The target is a bacterial protein containing a DUF4304 domain. The site in play spans helices, strands and loops, mixing many acidic side chains with arginines and a few exposed aromatic rings. The binder is an antibody Fv, made of a heavy (VH) and a light (VL) variable domain.

Target sequence: MSDYTEEIHVVGNHLESLVAEWYELQGYFIRRNVKVGKRPRGGYECELDVVGFHPEQRSLVQIEPSLDAHTWTKREARYSKKFEAGRKYIPGLFPSMAIPEEAIDQIALFVYGGKSRDCIAGGRVILIRDFMEEIRAGIRDRRVARAAIPERFPLLRTLQFAAEYWERQEPR

Starting design: VH: QVQLVESGPGRVKPSQTLSLTCTVSGDSISFPSLIWNWIRQPAGKELEWIGRINGNGIAKYNPSLKSRVTISVDRSKNEFSLTLNSVTAADTAVYFCGRSGGIRLIGYWGQGTLVTVSS VL: AIQMTQSPSTLSASVGDRVTITCRASQDITRRVAWYQQKPGKAPKLLIYDASKLRSGVPTRFSGSGSGTEFTLTISSLQPDDFASYYCQQYYDLLTFGRGTKVEIK

In silico complex, binder last:
Amino acid sequence: MSDYTEEIHVVGNHLESLVAEWYELQGYFIRRNVKVGKRPRGGYECELDVVGFHPEQRSLVQIEPSLDAHTWTKREARYSKKFEAGRKYIPGLFPSMAIPEEAIDQIALFVYGGKSRDCIAGGRVILIRDFMEEIRAGIRDRRVARAAIPERFPLLRTLQFAAEYWERQEPR
Amino acid sequence: QVQLVESGPGRVKPSQTLSLTCTVSGDSISFPSLIWNWIRQPAGKELEWIGRINGNGIAKYNPSLKSRVTISVDRSKNEFSLTLNSVTAADTAVYFCGRSGGIRLIGYWGQGTLVTVSS
Amino acid sequence: AIQMTQSPSTLSASVGDRVTITCRASQDITRRVAWYQQKPGKAPKLLIYDASKLRSGVPTRFSGSGSGTEFTLTISSLQPDDFASYYCQQYYDLLTFGRGTKVEIK
Repeated sequence: MSDYTEEIHVVGNHLESLVAEWYELQGYFIRRNVKVGKRPRGGYECELDVVGFHPEQRSLVQIEPSLDAHTWTKREARYSKKFEAGRKYIPGLFPSMAIPEEAIDQIALFVYGGKSRDCIAGGRVILIRDFMEEIRAGIRDRRVARAAIPERFPLLRTLQFAAEYWERQEPR
Repeated sequence: QVQLVESGPGRVKPSQTLSLTCTVSGDSISFPSLIWNWIRQPAGKELEWIGRINGNGIAKYNPSLKSRVTISVDRSKNEFSLTLNSVTAADTAVYFCGRSGGIRLIGYWGQGTLVTVSS
Repeated sequence: AIQMTQSPSTLSASVGDRVTITCRASQDITRRVAWYQQKPGKAPKLLIYDASKLRSGVPTRFSGSGSGTEFTLTISSLQPDDFASYYCQQYYDLLTFGRGTKVEIK
């Protein structure tokens, strides 16, 4: 008898990969699983899931996707650690930019949740439904035959096929 | 560096639709990590947040106004807009556009434009 | 919606005075409070965020404190440029402003 708990990790990795592809398509340079706050005896204070930099906008983003079903109280504690570490250490990863900590866009992306809050731990909350609609809107006019999403973005390419061939009406 | 300028009619008749545009320079509105806000202030009264939008069109509204308000973005003109339906005299205010960053502080504001709702 | 109750509504003070303005939140909002200064006919200017952090370029005579439901803005030695209205704003969930405190010349 197998415990299906191990499959939860695959969904989390997919979501993080989709986030990375989406931001890279929009021109962000993305680092994933960024370890910060190196300790003298080894180890790190925190690991940040997705950190992005947009050179034209000169902006920094931190995205923490999650499949958790925790209460908002438990989420507040967990995300306070992640976002406080982000505000503390992300500016030092890009020292020439001089972007203040309050300008970093910090996003908690949730798949599961009851009544949604707009913010958590000083970052903004995005639910998966709104995130997927943002992607759909951004790729809707890219026809598979004429404006294929690059092969390095396999998740977005799959969504491009879905957007084009699952539509009920022919676009004009 | 970043500048925001509100534009639109200074007067709107009751029951009509108020429409304002904020023109942004010094930043690109197209990037999803910046948040564009509308705020209003009736004469001698408190500030009221109306709503926000990002460059990809994800909007959120003050629940007290949600049924009447729409915010939209025009990426090609580097503008974002406010539409408020069915106005009354209570909607007379100075309207500001503003930019917020990742911790939802409005760090940059336009100069404001007075909109008067009257016959 | 989270309500912010600000007091006093008006405060008379002289140059050099210590001025204290309070905000009470209708629920625990941790430290998700900002303070703005607004002069007549002008847009608000952000002074303080996260209850106590000064925005770059804001004079050190401004300070903030508090957590949970009670927050204060203090001006340690009032200057002529500080006669203005002050607003707290929560950003724990959505954005809500206090009604403001007008600081006037005594």

Numbering runs sequentially along each chain rather than following an antibody scheme. Binder residues carry a VH or VL label, and unlabelled residues belong to the target. Every structure and binding outcome here is a computer prediction, not a measurement.

At the start, CDR-H1 lies against Tyr28, Gln57, Asp105 and Arg124, while CDR-H2 reaches Asp118 and Glu134. CDR-H3 meets Glu102, Asp118 and Cys119, and the light chain runs from Glu101 across to Glu76 and Arg117. Each round mutates the working design, the best one so far, and is judged against it.

Round 1 tries VH Leu105Phe in CDR-H3, and the predicted effect is much weaker binding. The leucine only grazes Glu102, and with phenylalanine there is no reliable model of the complex. A rigid ring may disturb the loop, but the contacts can't tell us. The leucine stays.

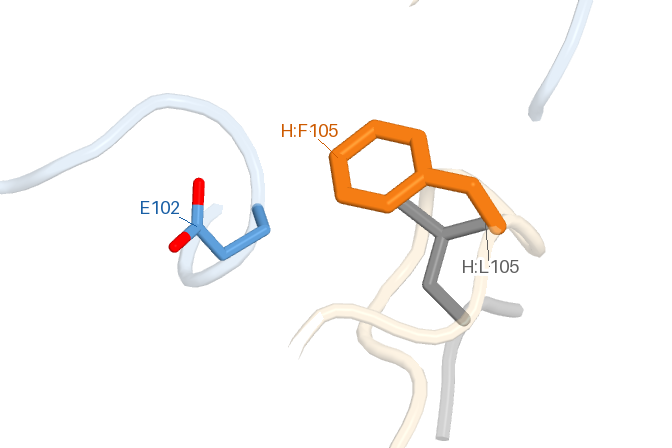
VH Leu105Phe beside Glu102, with the old side chain in gray, the new one in orange and target residues in blue. The close-ups each come from a single predicted structure, whose polar contacts are dashed; only those that persist from model to model count as bonds in the text.

Round 2 pairs VH Ser28Glu with VH Gly102Arg, and predicted engagement drops sharply. VH Ser28 has no consistent target contact, while VH Gly102 skims the stretch from Glu102 to Gln106, plus Gly122 and Gly123. The variant has no dependable pose. An arginine probably can't fit where glycine lies so close, though the glutamate may contribute. Neither is kept.

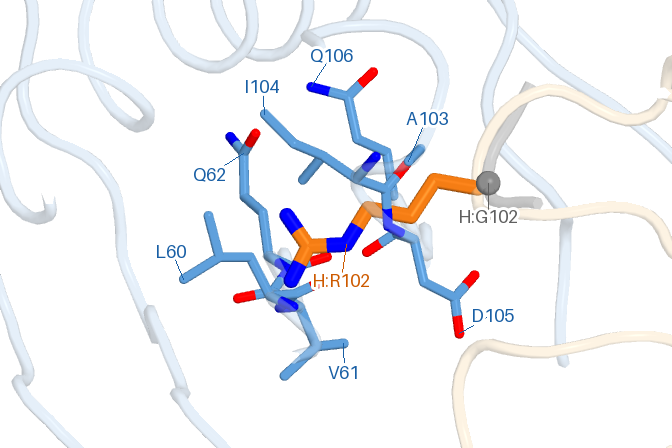
VH Gly102Arg laid onto the earlier design's pose, near Ala103, Ile104, Asp105 and Gln106.

Round 3 makes VH Pro32Leu in CDR-H1, and the modelled interaction gains strength. Proline rests on Tyr28. Leucine reaches Tyr23 and Gln26 on a target helix instead, keeping the backbone hydrogen bond to Arg124. Its longer nonpolar side chain plausibly covers this aromatic patch better. Elsewhere, VH Ile103 picks up Gly122 and VH Ile58 leaves Glu134. This becomes the working design.

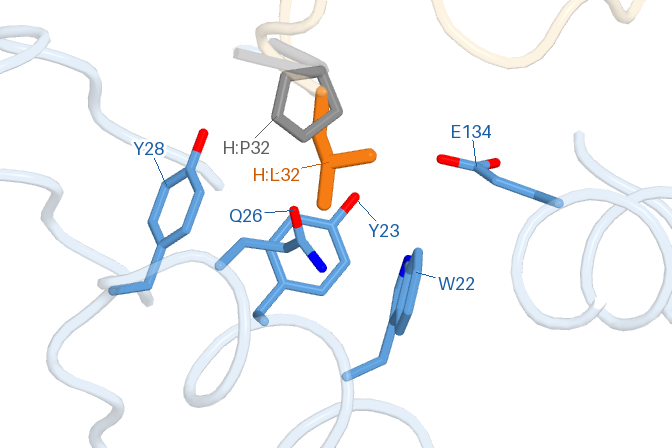
VH Pro32Leu among Trp22, Tyr23, Gln26, Tyr28 and Glu134.

Round 4 brings VH Leu32Lys and VL Tyr92Ile, and this binder is expected to stick far less well. Lysine forms a salt bridge with Glu134 but gives up Tyr23, Gln26 and the backbone bond to Arg124, and VH Asn56 loses Glu134. In CDR-L3, isoleucine loses the tyrosine's packing on Glu76 and Arg117 and its hydrogen bonds to Arg117. One salt bridge seems poor compensation for losses on both chains, and the pair is dropped.

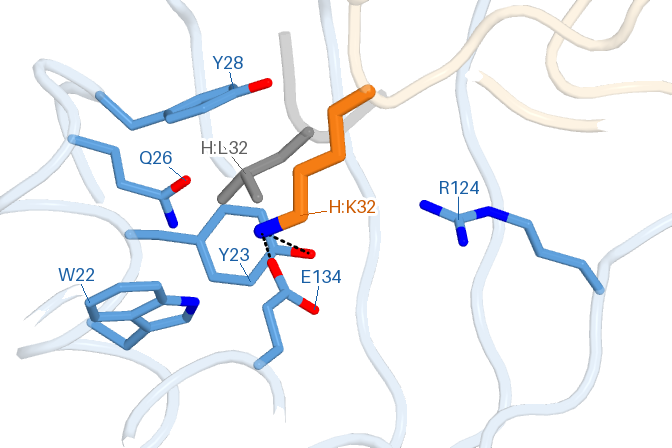
VH Leu32Lys with Tyr23, Gln26, Arg124 and Glu134.

With VH Gly55His and VL Tyr92Phe in round 5, predicted recognition improves. Histidine gives CDR-H2 a hydrogen bond to Glu134 where glycine had no lasting contact. Phenylalanine gives up the tyrosine's side-chain hydrogen bond to Arg117 but keeps the backbone one, and still packs on Glu76 and Arg117. The ring therefore seems to matter more than the hydroxyl. Either mutation could be behind the gain, and both are carried forward.

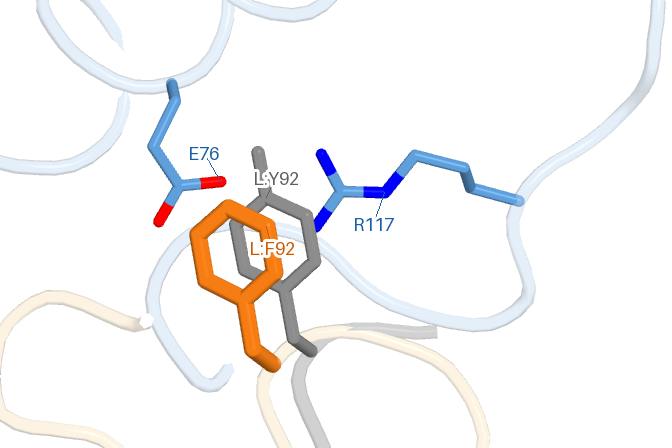
VL Tyr92Phe against Glu76 and Arg117.

Round 6 tries VL Arg32Trp with VL Asp50Asn, which is expected to leave binding about the same. Tryptophan removes a positive charge near Arg87, packs on Arg87, Ala121 and Gly122, and hydrogen bonds to Glu76. Asparagine, however, gives up the aspartate's salt bridge to Arg87. The gains and losses may cancel, and the working design is unchanged.

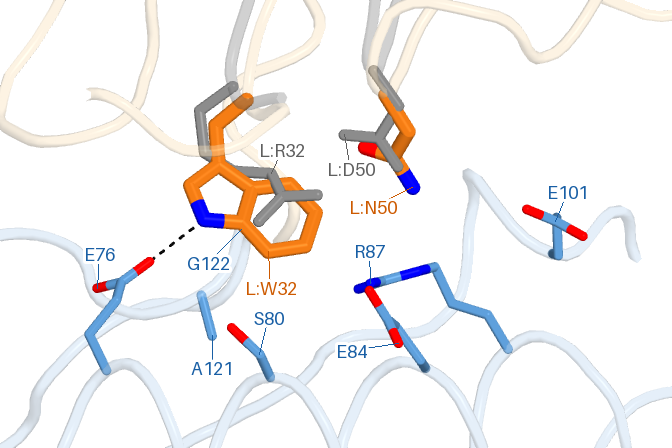
VL Arg32Trp and VL Asp50Asn near Glu76, Arg87, Ala121 and Gly122.

Round 7 combines VH Lys60Asn with VL Lys53Arg, and computed engagement falls steeply. VH position 60 rests on Asp118 with either residue. In CDR-L2, arginine keeps the lysine's charge but loses its salt bridge and packing with Glu101. VL Arg55 gains a salt bridge to Glu102, while VH Arg104 loses one to Asp118 and VH Ser33 loses a hydrogen bond to Ser59. Matching charge apparently doesn't guarantee matching geometry. Both lysines stay.

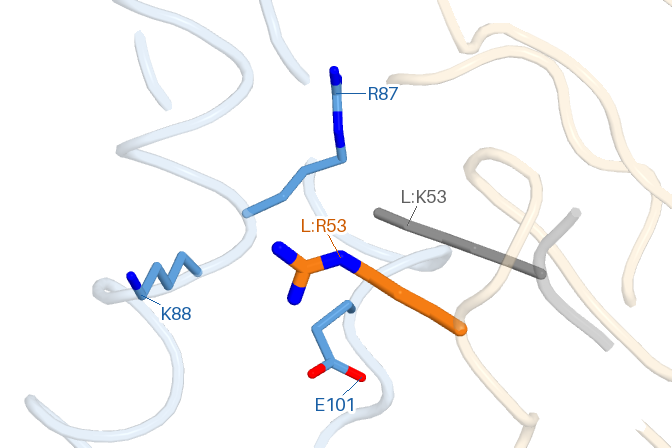
VL Lys53Arg near Arg87, Lys88 and Glu101.

In round 8, the variant with VH Ser33Gly and VH Asn56Gln loses a great deal of predicted strength. The serine hydrogen bonds to Tyr28, Ser59 and Asp105, and the asparagine lies against Glu134. No trustworthy pose emerges after the change. Removing such a well-connected hydroxyl is a plausible cause, although the longer glutamine can't be excluded. Both mutations are discarded.

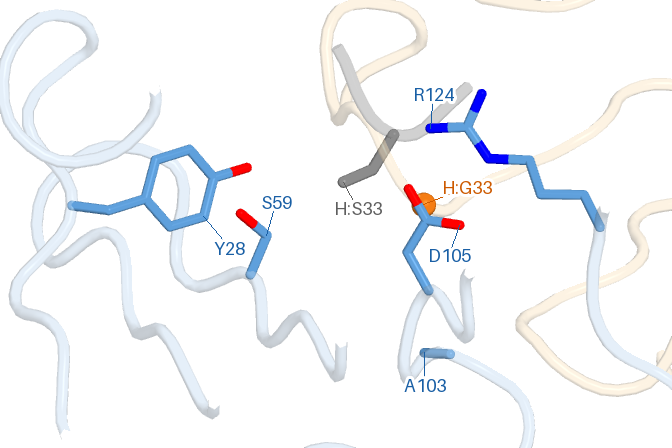
VH Ser33Gly with Tyr28, Ser59, Asp105 and Arg124.

Round 9 introduces VL Phe92Gly and VL Asp93Ser, and the binder is predicted to hold on less well. The original pair packs on Glu76 and Arg117, with hydrogen bonds to Arg117 and the Asp118 backbone. The smaller replacements only brush Cys119. The whole pose shifts, bringing VH Arg104 near the like-charged Arg87, which suggests that CDR-L3 helps position the Fv. The working design stands.

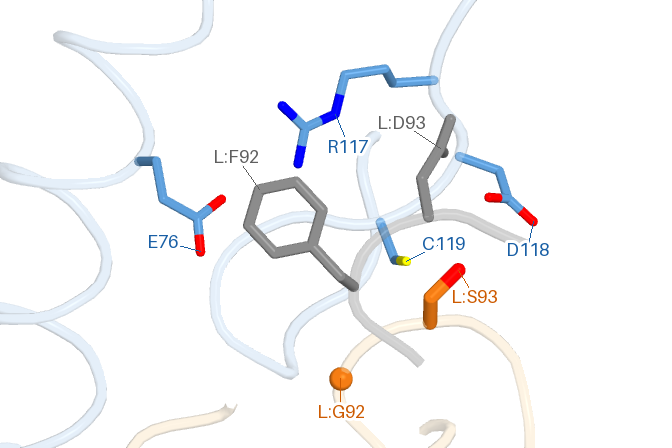
VL Phe92Gly and VL Asp93Ser beside Glu76, Arg117, Asp118 and Cys119.

With VH Lys60Tyr and VH Ile103Ser in round 10, modelled recognition is poorer. Tyrosine lies on Asp118 as lysine did, but without a complementary charge. Serine trades the isoleucine's packing on Glu102 for a hydrogen bond to its backbone, and VH Arg104 swaps its Asp118 salt bridge for a backbone bond. Lost packing or lost charge pairing could explain the decline. Neither mutation is kept.

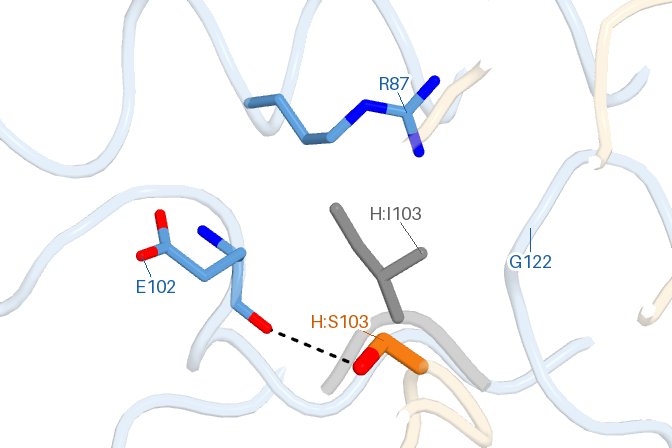
VH Ile103Ser near Arg87, Glu102 and Gly122.

Round 11 makes VH Phe31Tyr and VH Asn56Val, and binding is predicted to get stronger. Tyrosine sits on Gln57 just as phenylalanine did. Valine keeps the packing on Glu134 and adds Ala137, a natural partner for a small nonpolar side chain, while VH Ile35 eases away from Arg124. Valine makes the more visible change, but its effect isn't isolated. Both join the working design.

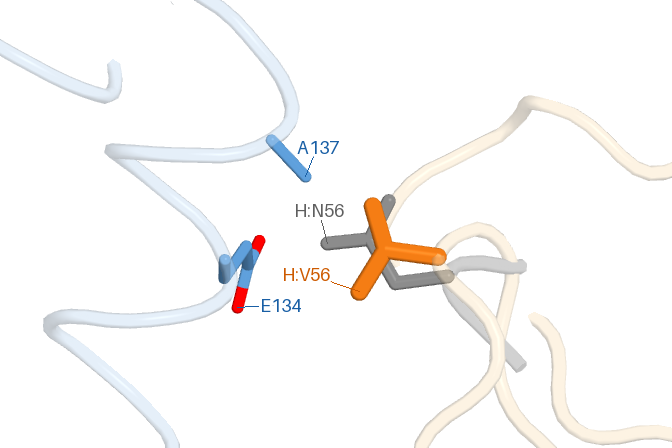
VH Asn56Val against Glu134 and Ala137.

Round 12 pairs VH Ile35Phe with VL Thr30Asp, and predicted engagement is greatly reduced. Phenylalanine presses on Arg124, which isoleucine hardly reached, and aspartate puts a negative charge near Glu76, which threonine only grazed. Hydrogen bonds vanish between VH Leu32 and Arg124, VH Ser33 and Ser59, and the backbones of VH Ile103 and Glu102. The ring may be wedging the heavy chain away. The pair is rejected.

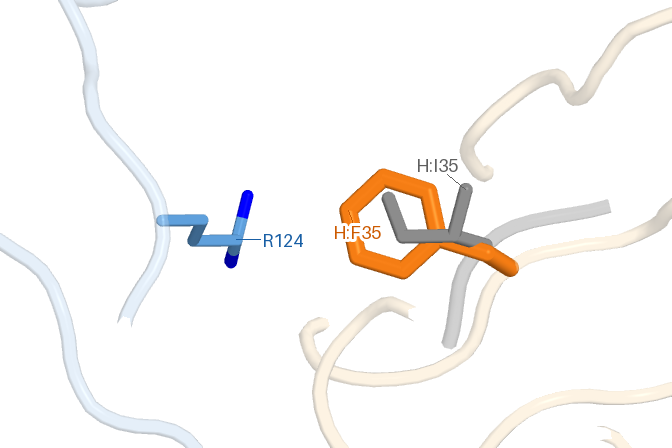
VH Ile35Phe beside Arg124.

Round 13 tests VH Ser33Asn alone, and the computed interaction weakens. Asparagine still packs on Asp105 but loses the hydrogen bond to Ser59, and VH Arg104 slips off Gly123. This spot against the target's strands seems to suit a short hydroxyl better than a larger amide, so serine stays.

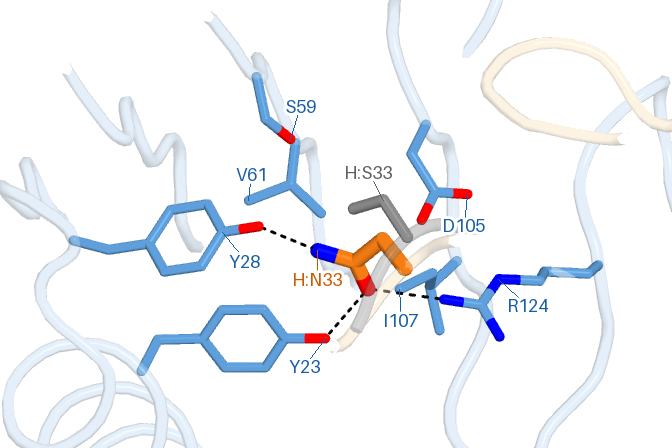
VH Ser33Asn with Tyr28, Ser59, Asp105 and Arg124.

The binder bearing VH Leu32Ile in round 14 is expected to stick about as well as the working design. Isoleucine keeps Tyr23, Gln26 and the backbone bond to Arg124, and adds Tyr28. The patch appears to accept either shape of medium aliphatic side chain. With no clear gain, leucine is retained.

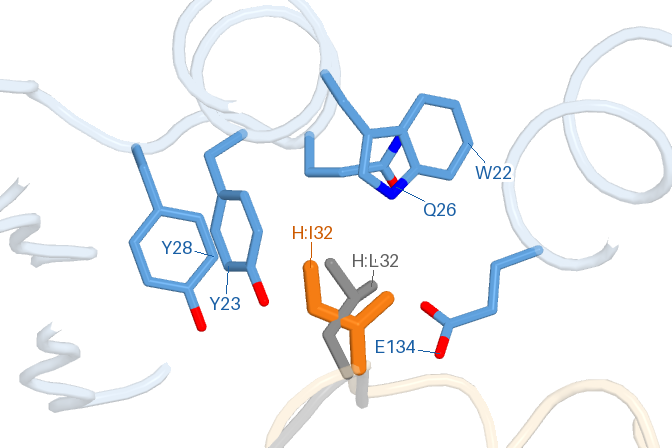
VH Leu32Ile among Tyr23, Gln26 and Tyr28.

With VH Leu32Thr and VL Tyr91Ser in round 15, predicted recognition declines. Threonine packs on Tyr23 and Tyr28 and hydrogen bonds to Gln26, but its backbone bond goes to Gln57 instead of Arg124. VL position 91 has only glancing contact with Cys119 either way. VH Lys60 gains a salt bridge to Asp130 as VH Ile58 loses its packing there. New polar contacts may not make up for less nonpolar surface, or the lost tyrosine may have supported its loop. Neither mutation advances.

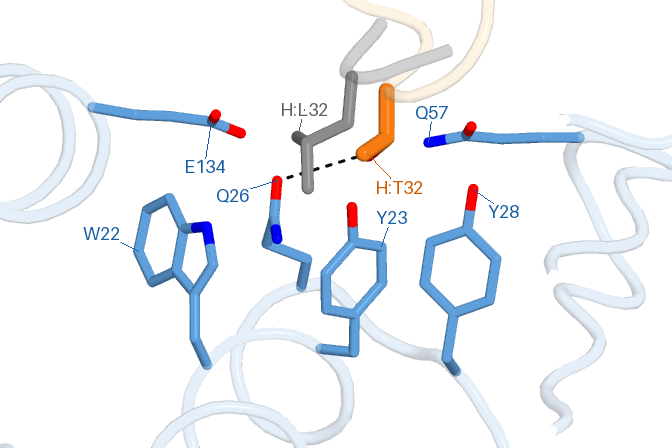
VH Leu32Thr with Tyr23, Gln26, Tyr28 and Gln57.

Round 16 combines VL Thr30Asp with VL Asp93Asn, and computed binding gets neither stronger nor weaker. The new aspartate again sits near Glu76. Asparagine keeps the contacts with Arg117 and the Asp118 backbone, and adds a hydrogen bond to the Ser116 backbone. That could be masking some repulsion, but the result points toward VH Ile35Phe as the larger problem in round 12. The working design is unchanged.

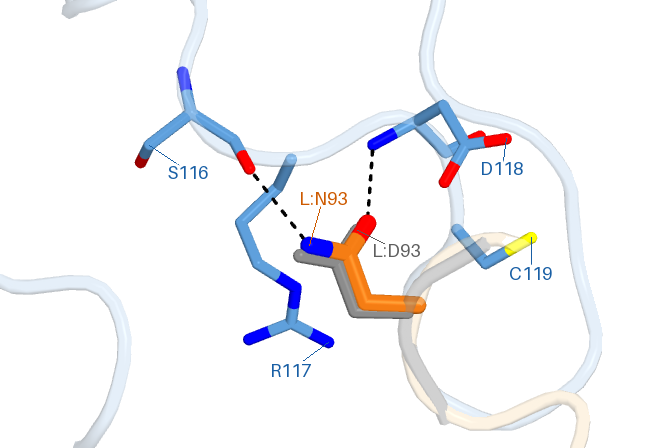
VL Asp93Asn along Ser116, Arg117, Asp118 and Cys119.

Round 17 tries VH Leu32Trp with VH Ser33Asp, and modelled engagement is far lower. Tryptophan spreads over Trp22, Tyr23 and Glu134 and hydrogen bonds to Tyr23, but loses Gln26 and the backbone bond to Arg124. Aspartate hydrogen bonds to Gln57 and Ser59, yet sets its negative charge against Asp105. VH His55 also comes off Glu134. Bulk, repulsion or both may be responsible, and the pair is dropped.

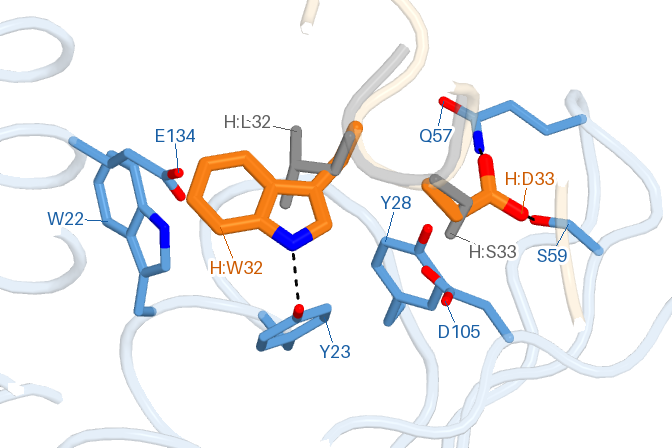
VH Leu32Trp and VH Ser33Asp with Trp22, Tyr23, Gln57, Ser59, Asp105 and Glu134.

The best design overall comes from round 11 and carries VH Phe31Tyr, VH Pro32Leu, VH Gly55His, VH Asn56Val and VL Tyr92Phe. Its interface is modelled with confidence, and it is predicted to bind far better than the starting design.

Final design: VH: QVQLVESGPGRVKPSQTLSLTCTVSGDSISYLSLIWNWIRQPAGKELEWIGRINHVGIAKYNPSLKSRVTISVDRSKNEFSLTLNSVTAADTAVYFCGRSGGIRLIGYWGQGTLVTVSS VL: AIQMTQSPSTLSASVGDRVTITCRASQDITRRVAWYQQKPGKAPKLLIYDASKLRSGVPTRFSGSGSGTEFTLTISSLQPDDFASYYCQQYFDLLTFGRGTKVEIK

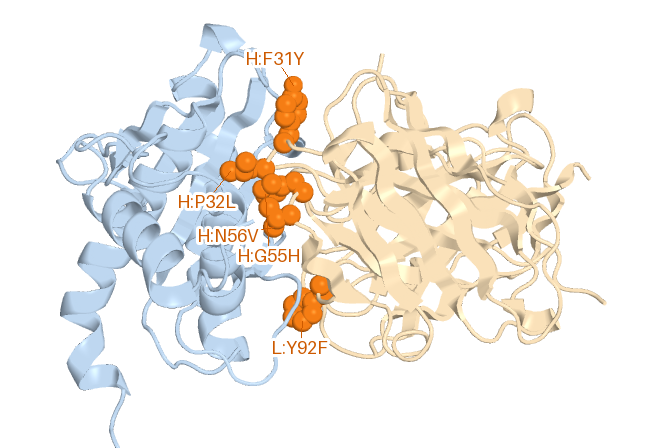
The whole final complex, with the target in pale blue, the binder in pale orange and side chains that differ from the start as orange spheres.

So what does this target want? The clearest preferences in the predictions, backed by single mutations, are in CDR-H1: leucine or isoleucine at VH 32 against Tyr23 and Gln26, with the backbone bond to Arg124 intact, and serine at VH 33 between Ser59 and Asp105.

On the evidence of paired mutations, the predictions also favor an aromatic ring at VH 31 on Gln57, histidine and valine at VH 55 and 56 over the Glu134 helix, and isoleucine at VH 103 on Glu102. In the light chain they favor lysine at VL 53 for Glu101, a ring at VL 92 across Glu76 and Arg117, and aspartate or asparagine at VL 93 to bond with the Asp118 backbone. VH Arg52 and VH Arg104, never varied, supply salt bridges to Asp118 and Asp105 in the final model.

The predictions argue against added bulk at VH 35, 102 and 105, lysine or tryptophan at VH 32, a negative charge facing Asp105, and smaller side chains at VL 92, though most of these were tried alongside another mutation. Across the site, they favor filling nearby surface with modest side chains while leaving the existing hydrogen bonds to the target's strands in place.